# Mutating a nanobody against the copper resistance protein CopC

The starting design was a 122-residue nanobody modelled against CopC from Sphingomonadaceae, with CDR3 running alongside a target strand and CDR2 and the framework covering a neighbouring surface. Structures and binding outcomes here were all computed, and none was checked by experiment.

Target: MGKVTTIKLQFSEKLIAATVRADLVMTGMPGMTDHPPMKIAIGSALGKDGKSMTLIPKRALAPGTYRVTWSAAGADTHRKGSDFAFTVK

Starting nanobody: QVQLQESGGGLVQAGGSLRLSCAASGTTDSIGIMGWYRQAPGKEREFVATISYLGDTIYADSVKGRFTISRDNAKNTVYLQMNSLKPEDTAVYYCAVLDDNNLGIGSDFDYWGQGTQVTVSS

Predicted starting complex, target first:
């Protein structure tokens, strides 16, 4: 049974939906931490108030390590972005 | 707490169309993303489509151009118009809802419906 995984980020200001960019890559599997990154297809959507961003993988995430990279412009027109890692067990 | 009720499934010939509905009831004022997943026998549940409160849509590649997701925010209801159906679309279709207040990495959708069967005959 596949587990659906979402990634939700919260911001102090509204984001501009057309400027949202996000990538998800699988960086490792259990016992193997040195394989080429594998891109996972995702989509993104802003929350009701525009101050949250949800990334939705288009397929179930297998156990392993992952890295998210995202960027978007805020209402002040300045771009912001970051990356972070997480593990699916 | 939110309860989800799917409807609109059934048996249809290949090339045909069906429209699924999922009504949310209960404490619904924080519902953000609504969507559809499906599961065929012996397979993992797979993503079909989601729609945000603001109308942003995400589709699985296998259904893009054939399926259209929409929602009525006043009724807290999500719809899936399925056109050009193929036998490989046969599955139980599940409605899913994500609360705007739920935060986290690796979270599942907050609420799931019971599912409605779609069977596409060749």
């Amino acid at each position: 049974m596949g587990k659906v995984t979402t990634i939700k980020l919260q911001f102090s200001e509204k984001l501009i939906a057309a400027t949202v960019r996000a990538d998800l890559v699988m960086t490792g599997m259990p016992g193997m931490t040195d394989h080429p990154p594998m891109k996972i297809a995702i989509g993104s959507a802003l929350g009701k108030d525009g101050k949250s961003m949800t990334l939705i993988p288009k397929r179930a995430l297998a156990p392993g390590t992952y890295r998210v990279t995202w960027s978007a412009a805020g209402a002040d027109t300045h771009r912001k972005g970051s990356d972070f890692a997480f593990t699916v067990k | 707490q939110v309860q989800l009720q799917e409807s609109g499934g059934g048996l249809v010939q290949a090339g045909g169309s069906l429209r699924l509905s999922c009504a949310a009831s209960g404490t619904t004022d924080s519902i953000g993303i609504m969507g559809w997943y499906r599961q065929a026998p012996g397979k993992e549940r797979e993503f079909v489509a989601t729609i945000s409160y603001l109308g942003d849509t995400i589709y699985a590649d296998s259904v893009k151009g054939r399926f259209t997701i929409s929602r009525d925010n006043a009724k807290n209801t999500v719809y899936l118009q399925m056109n050009s159906l193929k036998p490989e679309d046969t599955a139980v279709y599940y409605c899913a809802v994500l609360d705007d207040n739920n935060l986290g990495i690796g979270s599942d959708f907050d609420y799931w419906g019971q599912g409605t069967q779609v069977t596409v005959s060749s």

CDR3 made backbone hydrogen bonds to target Thr6 and Lys8, while CDR1, CDR2 and CDR3 all met the target's Lys48 loop. Binder Ile33, Phe47, Thr50 and Ile58 surrounded target Ile56. Numbering is sequential along each chain, rather than by an antibody scheme, and all mutations are in the binder.

## 1. p.Thr50Tyr

The p.Thr50Tyr complex was predicted to be far weaker than the starting one. Thr50 in CDR2 had rested on target Ile56, but the variant had no reliable docked arrangement. A large ring probably could not fit there.

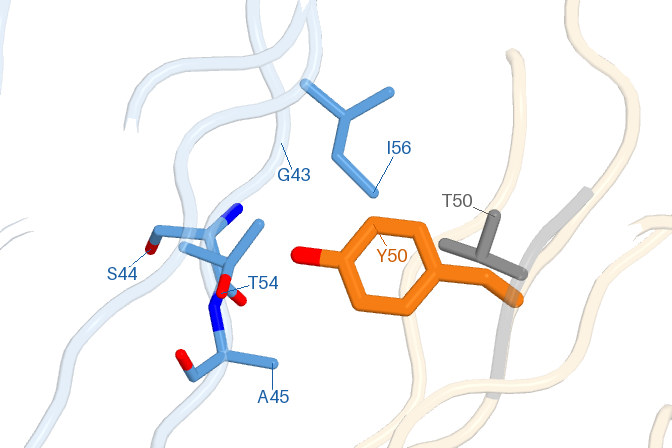
Close-up of p.Thr50Tyr near target Thr54 and Ile56, with the old side chain gray, the new one orange and target residues blue. Dashes in these pictures mark polar contacts in a single prediction; the discussion ignores those that don't recur across predictions.

## 2. p.Leu103Asn

On evaluation, p.Leu103Asn was predicted to bind more strongly and became the current lead. In CDR3, leucine had lain against target Lys8 and Gln10. Asparagine kept the Gln10 contact and added a hydrogen bond to it, plausibly suiting these polar neighbours.

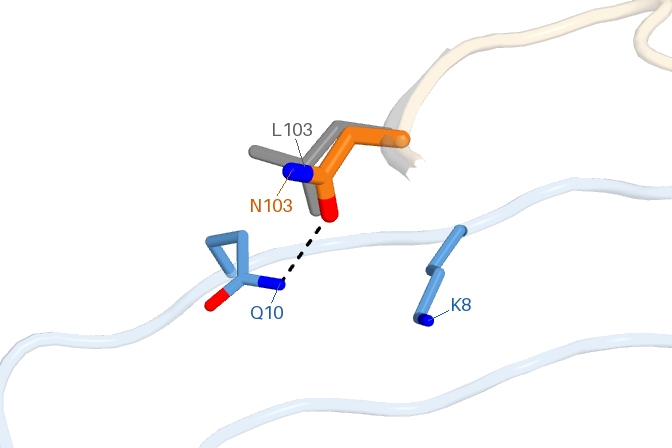
p.Leu103Asn beside target Lys8 and Gln10.

## 3. p.Leu54His/p.Asp100Glu

With p.Leu54His/p.Asp100Glu, predicted affinity rose, and both mutations were carried forward. Leu54 in CDR2 had only grazed the target, whereas histidine hydrogen-bonded to the backbone of target Gly47 and Lys48 and lay against Lys48. Glu100 in CDR3 kept aspartate's hydrogen bonds and added packing on those two residues, despite approaching negatively charged target Asp49.

CDR3 also gained bonds to target Thr5, while one to Thr6 and the packing on Val4 disappeared. Neither mutation could be credited alone.

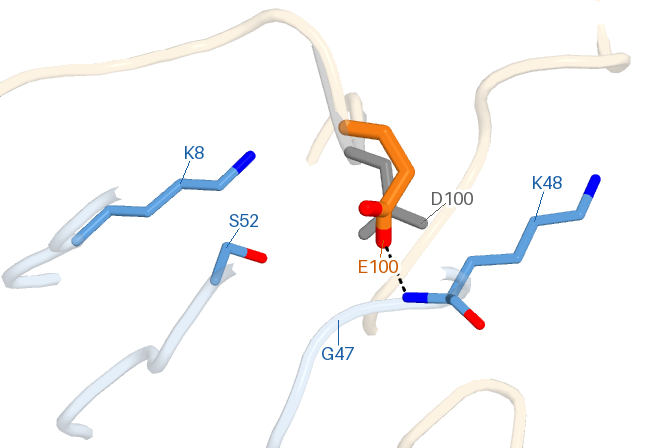
p.Asp100Glu with target Lys8, Gly47 and Lys48.

## 4. p.Ile58Thr/p.Leu98His

Applied to the current lead, p.Ile58Thr/p.Leu98His strongly disfavored predicted binding, leaving no dependable pose. Ile58 in CDR2 had covered target Gly43, Ser44 and Ile56, and Leu98 in CDR3 had touched target Thr6 and Thr54. Making either hydrophobic contact more polar could have been responsible.

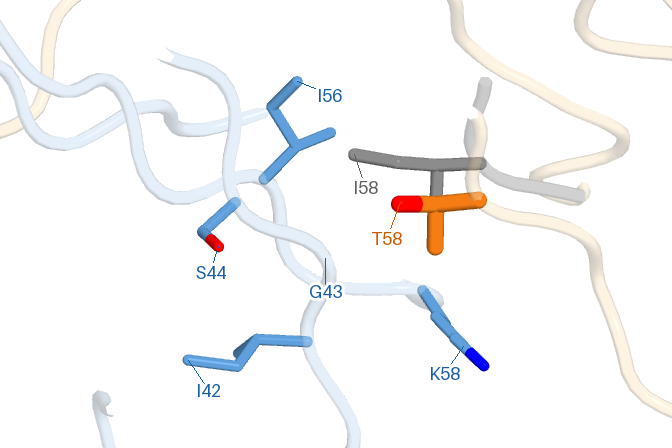
p.Ile58Thr near target Gly43, Ser44 and Ile56.

## 5. p.Gly106Leu

What p.Gly106Leu did was boost predicted binding, making it the current lead. This CDR3 glycine had hardly reached the target, but leucine nestled against target Val4, Ile7 and Phe86, apparently filling an underused hydrophobic patch. Binder Ile105 gave up Phe86 but gained a backbone bond to target Lys8, and binder Asp108 gained one to target Lys3.

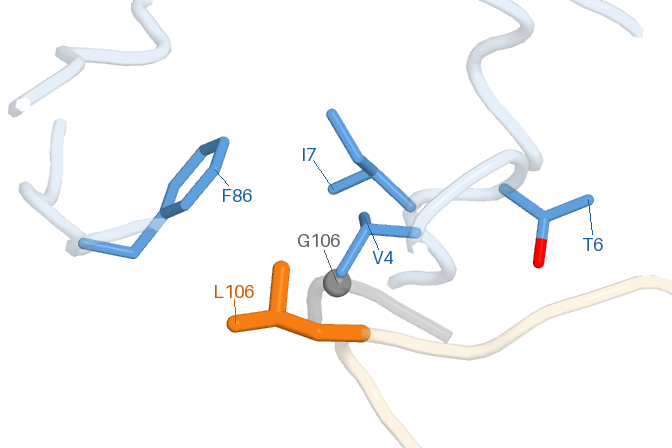
p.Gly106Leu among target Val4, Ile7 and Phe86.

## 6. p.Ile33Met/p.Phe109Trp

Carrying p.Ile33Met/p.Phe109Trp, the binder was expected to attach about as firmly, so the current lead stayed. Met33 in CDR1 kept target Thr54 and also reached Ile56. Trp109 in CDR3 still covered target Thr6 and Ile56 but no longer packed on Thr5. The salt bridge from binder Asp61 to target Lys58 also went, so gains and losses may have cancelled.

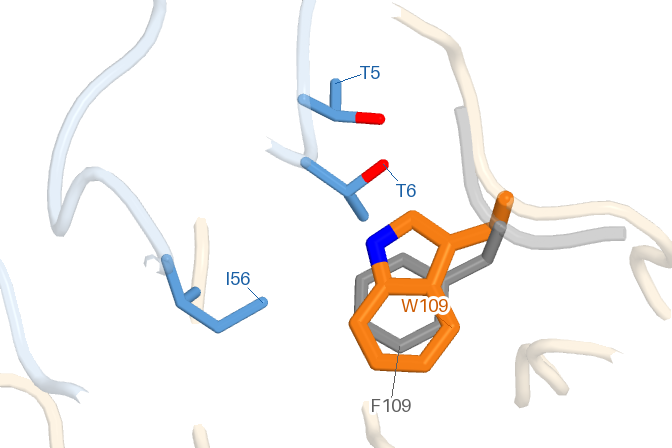
p.Phe109Trp with target Thr5, Thr6 and Ile56.

## 7. p.Glu100Tyr/p.Ile105Glu

The p.Glu100Tyr/p.Ile105Glu complex was modelled as much weaker than the current lead's. Tyr100 escaped the like charge of target Asp49, but lost the Gly47 contact and the hydrogen bond to Lys48's backbone. Glu105 kept its backbone bond to target Lys8 but left Phe84, an aromatic surface ill-suited to a carboxylate. Either loss could have mattered.

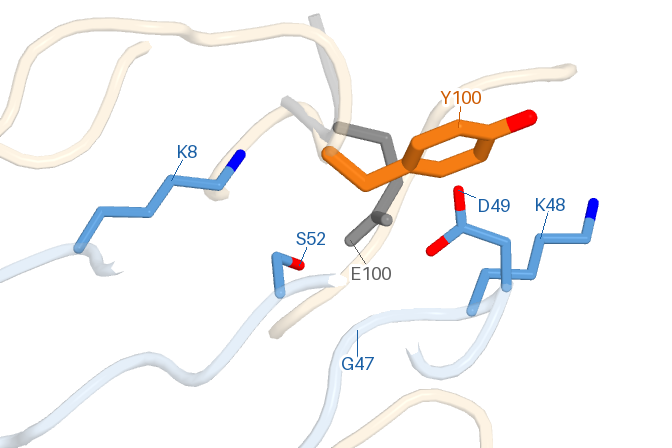
p.Glu100Tyr near target Gly47, Lys48 and Asp49.

## 8. p.Gly104Trp

The p.Gly104Trp variant was predicted to bind far more weakly. Both residues merely brushed target Lys8, and binder Asn103 lost its bond to target Gln10. That hardly explained so large a drop; perhaps CDR3 needed glycine's backbone freedom here.

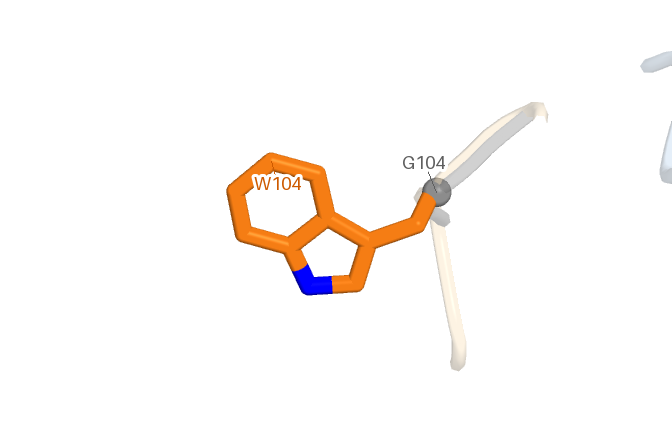
p.Gly104Trp, with no target residue close enough to draw.

## 9. p.Asn103Leu

After the reversion p.Asn103Leu, predicted affinity held roughly steady, and the current lead kept asparagine. Leucine only skimmed target Gln10 and lost the hydrogen bond. Asparagine's earlier advantage therefore seemed to depend on its surroundings, which had since changed.

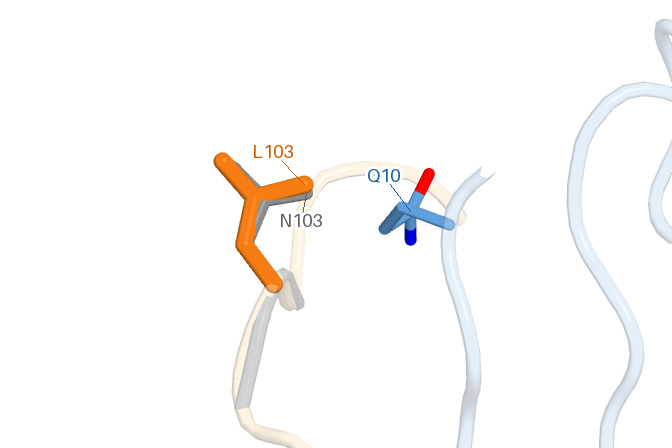
p.Asn103Leu beside target Gln10.

## 10. p.Asn102Val

Introduced into the current lead, p.Asn102Val disfavored predicted binding. The backbone of this CDR3 residue lost its hydrogen bond to target Lys8, and the binder's bonds to target Gln10 and Lys3 also vanished. Branched valine may have shifted the loop's conformation.

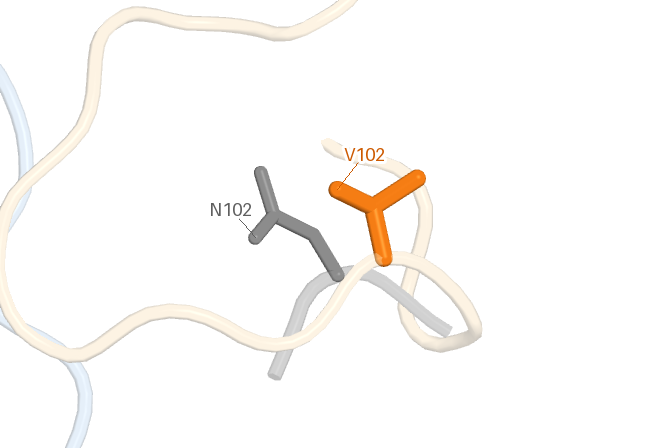
p.Asn102Val, with no target residue near enough to show.

## 11. p.Leu106Glu

Basically, p.Leu106Glu left predicted binding as it was, and leucine stayed. Glutamate lost target Ile7 but still lay on Val4 and Phe86, presumably through its methylene groups, while several other contacts were reshuffled. Reaching this patch may have mattered more than being strictly hydrophobic.

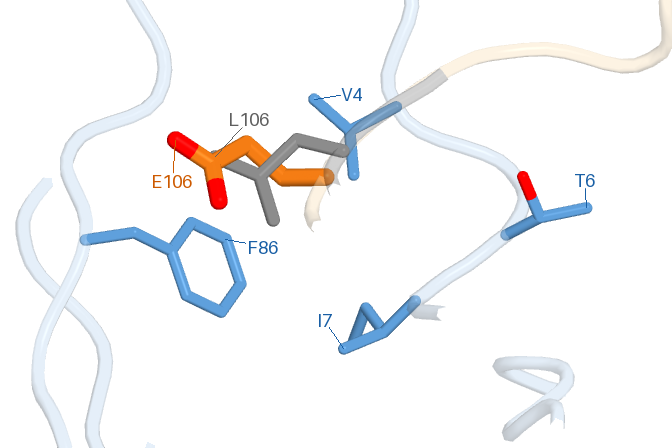
p.Leu106Glu among target Val4, Ile7 and Phe86.

## 12. p.Ile58Val

With p.Ile58Val, the binder was expected to attach less firmly. Valine retained target Gly43 but lost Ser44 and Ile56. It is just one carbon smaller than isoleucine and equally nonpolar, which suggested that reach counted here.

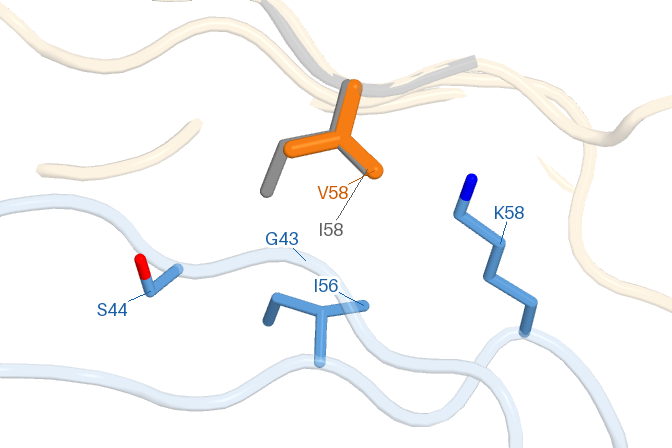
p.Ile58Val near target Gly43, Ser44 and Ile56.

## 13. p.Thr50Arg

The p.Thr50Arg complex was predicted to be much less tight than the current lead's, and no convincing pose emerged. Threonine had by now only a marginal contact with target Ile56. As with tyrosine, lack of room seemed the likeliest problem.

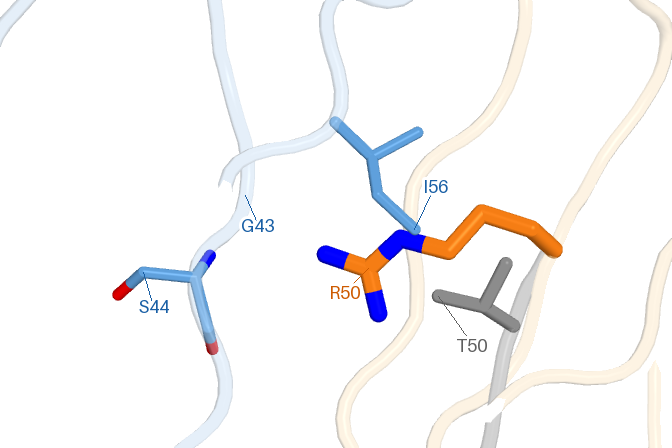
p.Thr50Arg near target Gly43, Ser44 and Ile56.

## 14. p.Tyr53Gln

When evaluated, p.Tyr53Gln bound more weakly in the model. Both side chains at this CDR2 position touched target Lys48, although binder Glu100 lost target Gly47 in the variant. A flat ring may have supported lysine's long aliphatic chain better than a flexible amide could.

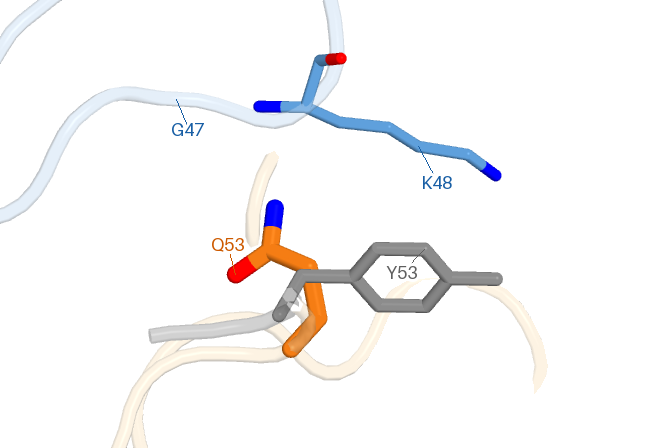
p.Tyr53Gln with target Gly47 and Lys48.

## 15. p.Ser52Arg/p.Asn103Tyr

With p.Ser52Arg/p.Asn103Tyr, predicted affinity fell sharply, and the binder could not be placed reliably. Binder Ser52 in CDR2 had sat just off target Ala45 and Leu46, and Asn103 had bonded to target Gln10. Since that bond had proved dispensable, crowding by arginine was plausible, but the pair was never separated.

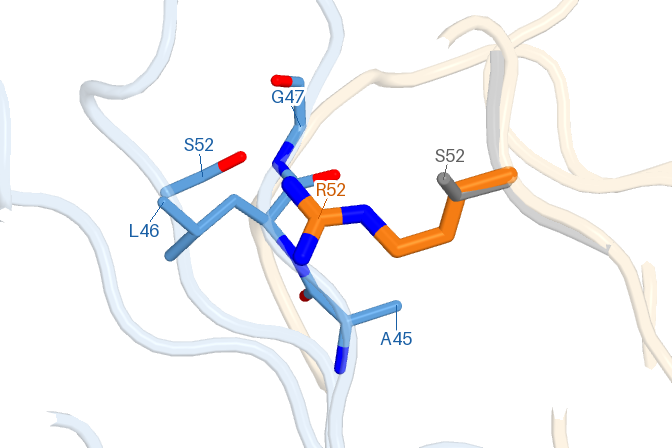
p.Ser52Arg laid onto the earlier design's pose, near target Ala45, Leu46 and Gly47.

## 16. p.Phe109Asn

Made in the current lead, p.Phe109Asn heavily disfavored predicted binding and gave no trustworthy pose. Phenylalanine had spanned target Thr5, Thr6 and Ile56. Given that tryptophan had been tolerated in a double mutant, this site appeared to need a large hydrophobic face, which asparagine lacks.

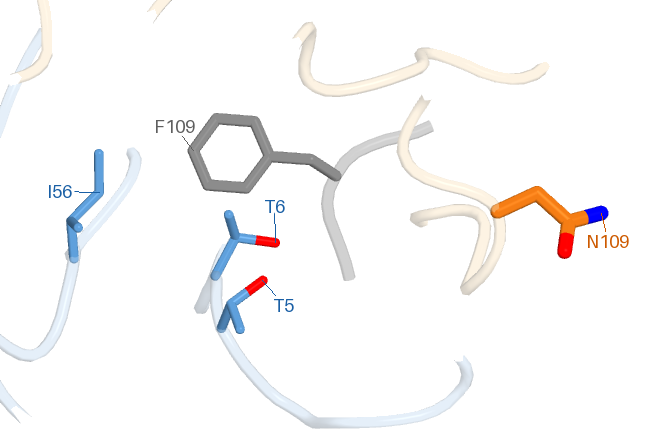
p.Phe109Asn laid onto the earlier design's pose, near target Thr5, Thr6 and Ile56.

## 17. p.Tyr53Asp/p.Ser107Asp

What p.Tyr53Asp/p.Ser107Asp did was greatly reduce predicted binding, with the pose left uncertain. Tyr53 had leaned on target Lys48, while Ser107 in CDR3 had paired with the backbone of target Thr5 and Thr6 and also bonded to Thr6 through its hydroxyl. Removing the ring, putting a charge into that close pairing, or both could have been to blame.

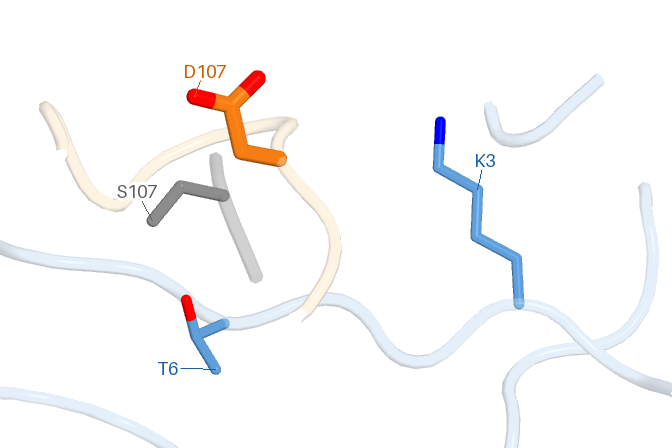
p.Ser107Asp near target Lys3 and Thr6.

## 18. p.Tyr59Arg/p.Asn103Arg

Carrying p.Tyr59Arg/p.Asn103Arg, the binder was predicted to attach about equally firmly, and the current lead was retained. Position 59 in CDR2 lost its backbone bond to target Lys58, and position 103 its bond to target Gln10. Both arginines scarcely touched the target and were probably accommodated in solvent.

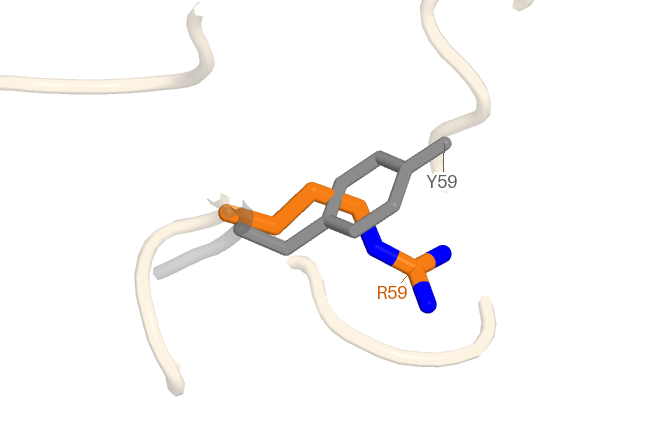
p.Tyr59Arg, with no target residue close enough to draw.

## What this target wanted from a binder

The best design was variant 5, carrying p.Leu54His/p.Asp100Glu/p.Leu103Asn/p.Gly106Leu. It had a confidently modelled interface and was predicted to bind far better than the start.

Final nanobody: QVQLQESGGGLVQAGGSLRLSCAASGTTDSIGIMGWYRQAPGKEREFVATISYHGDTIYADSVKGRFTISRDNAKNTVYLQMNSLKPEDTAVYYCAVLDENNNGILSDFDYWGQGTQVTVSS

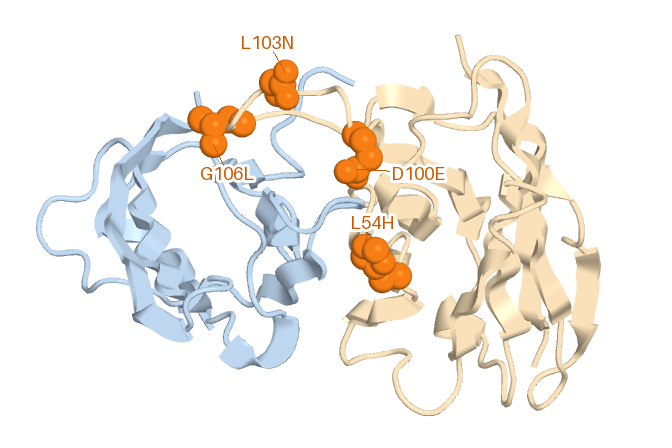
The whole final complex, with the target pale blue, the binder pale orange and side chains that differ from the start as orange spheres.

The predictions favored a CDR3 whose backbone paired with the target between Lys3 and Lys8, with binder Asn102, Gly104 and Ser107 retained. Binder position 106 benefited from a side chain reaching target Val4 and Phe86, with leucine and glutamate performing similarly, while Ile105 covered target Phe84. Binder position 103 was comparatively forgiving.

Around target Ile56, the models preferred an aromatic residue at binder position 109, isoleucine at 58 and small threonine at 50. At the target's Lys48 loop, they favored binder Tyr53 for packing and the His54 and Glu100 pair for hydrogen bonds to the loop backbone.

The changes to avoid, going by these predictions, were bulk at binder positions 50 and 104, valine at 102, and smaller side chains at 53, 58 and 109. Arg52, His98, Tyr100, Tyr103, Glu105 and Asp107 in the binder were suspect too, but appeared only in double mutants, so their individual effects remained unknown.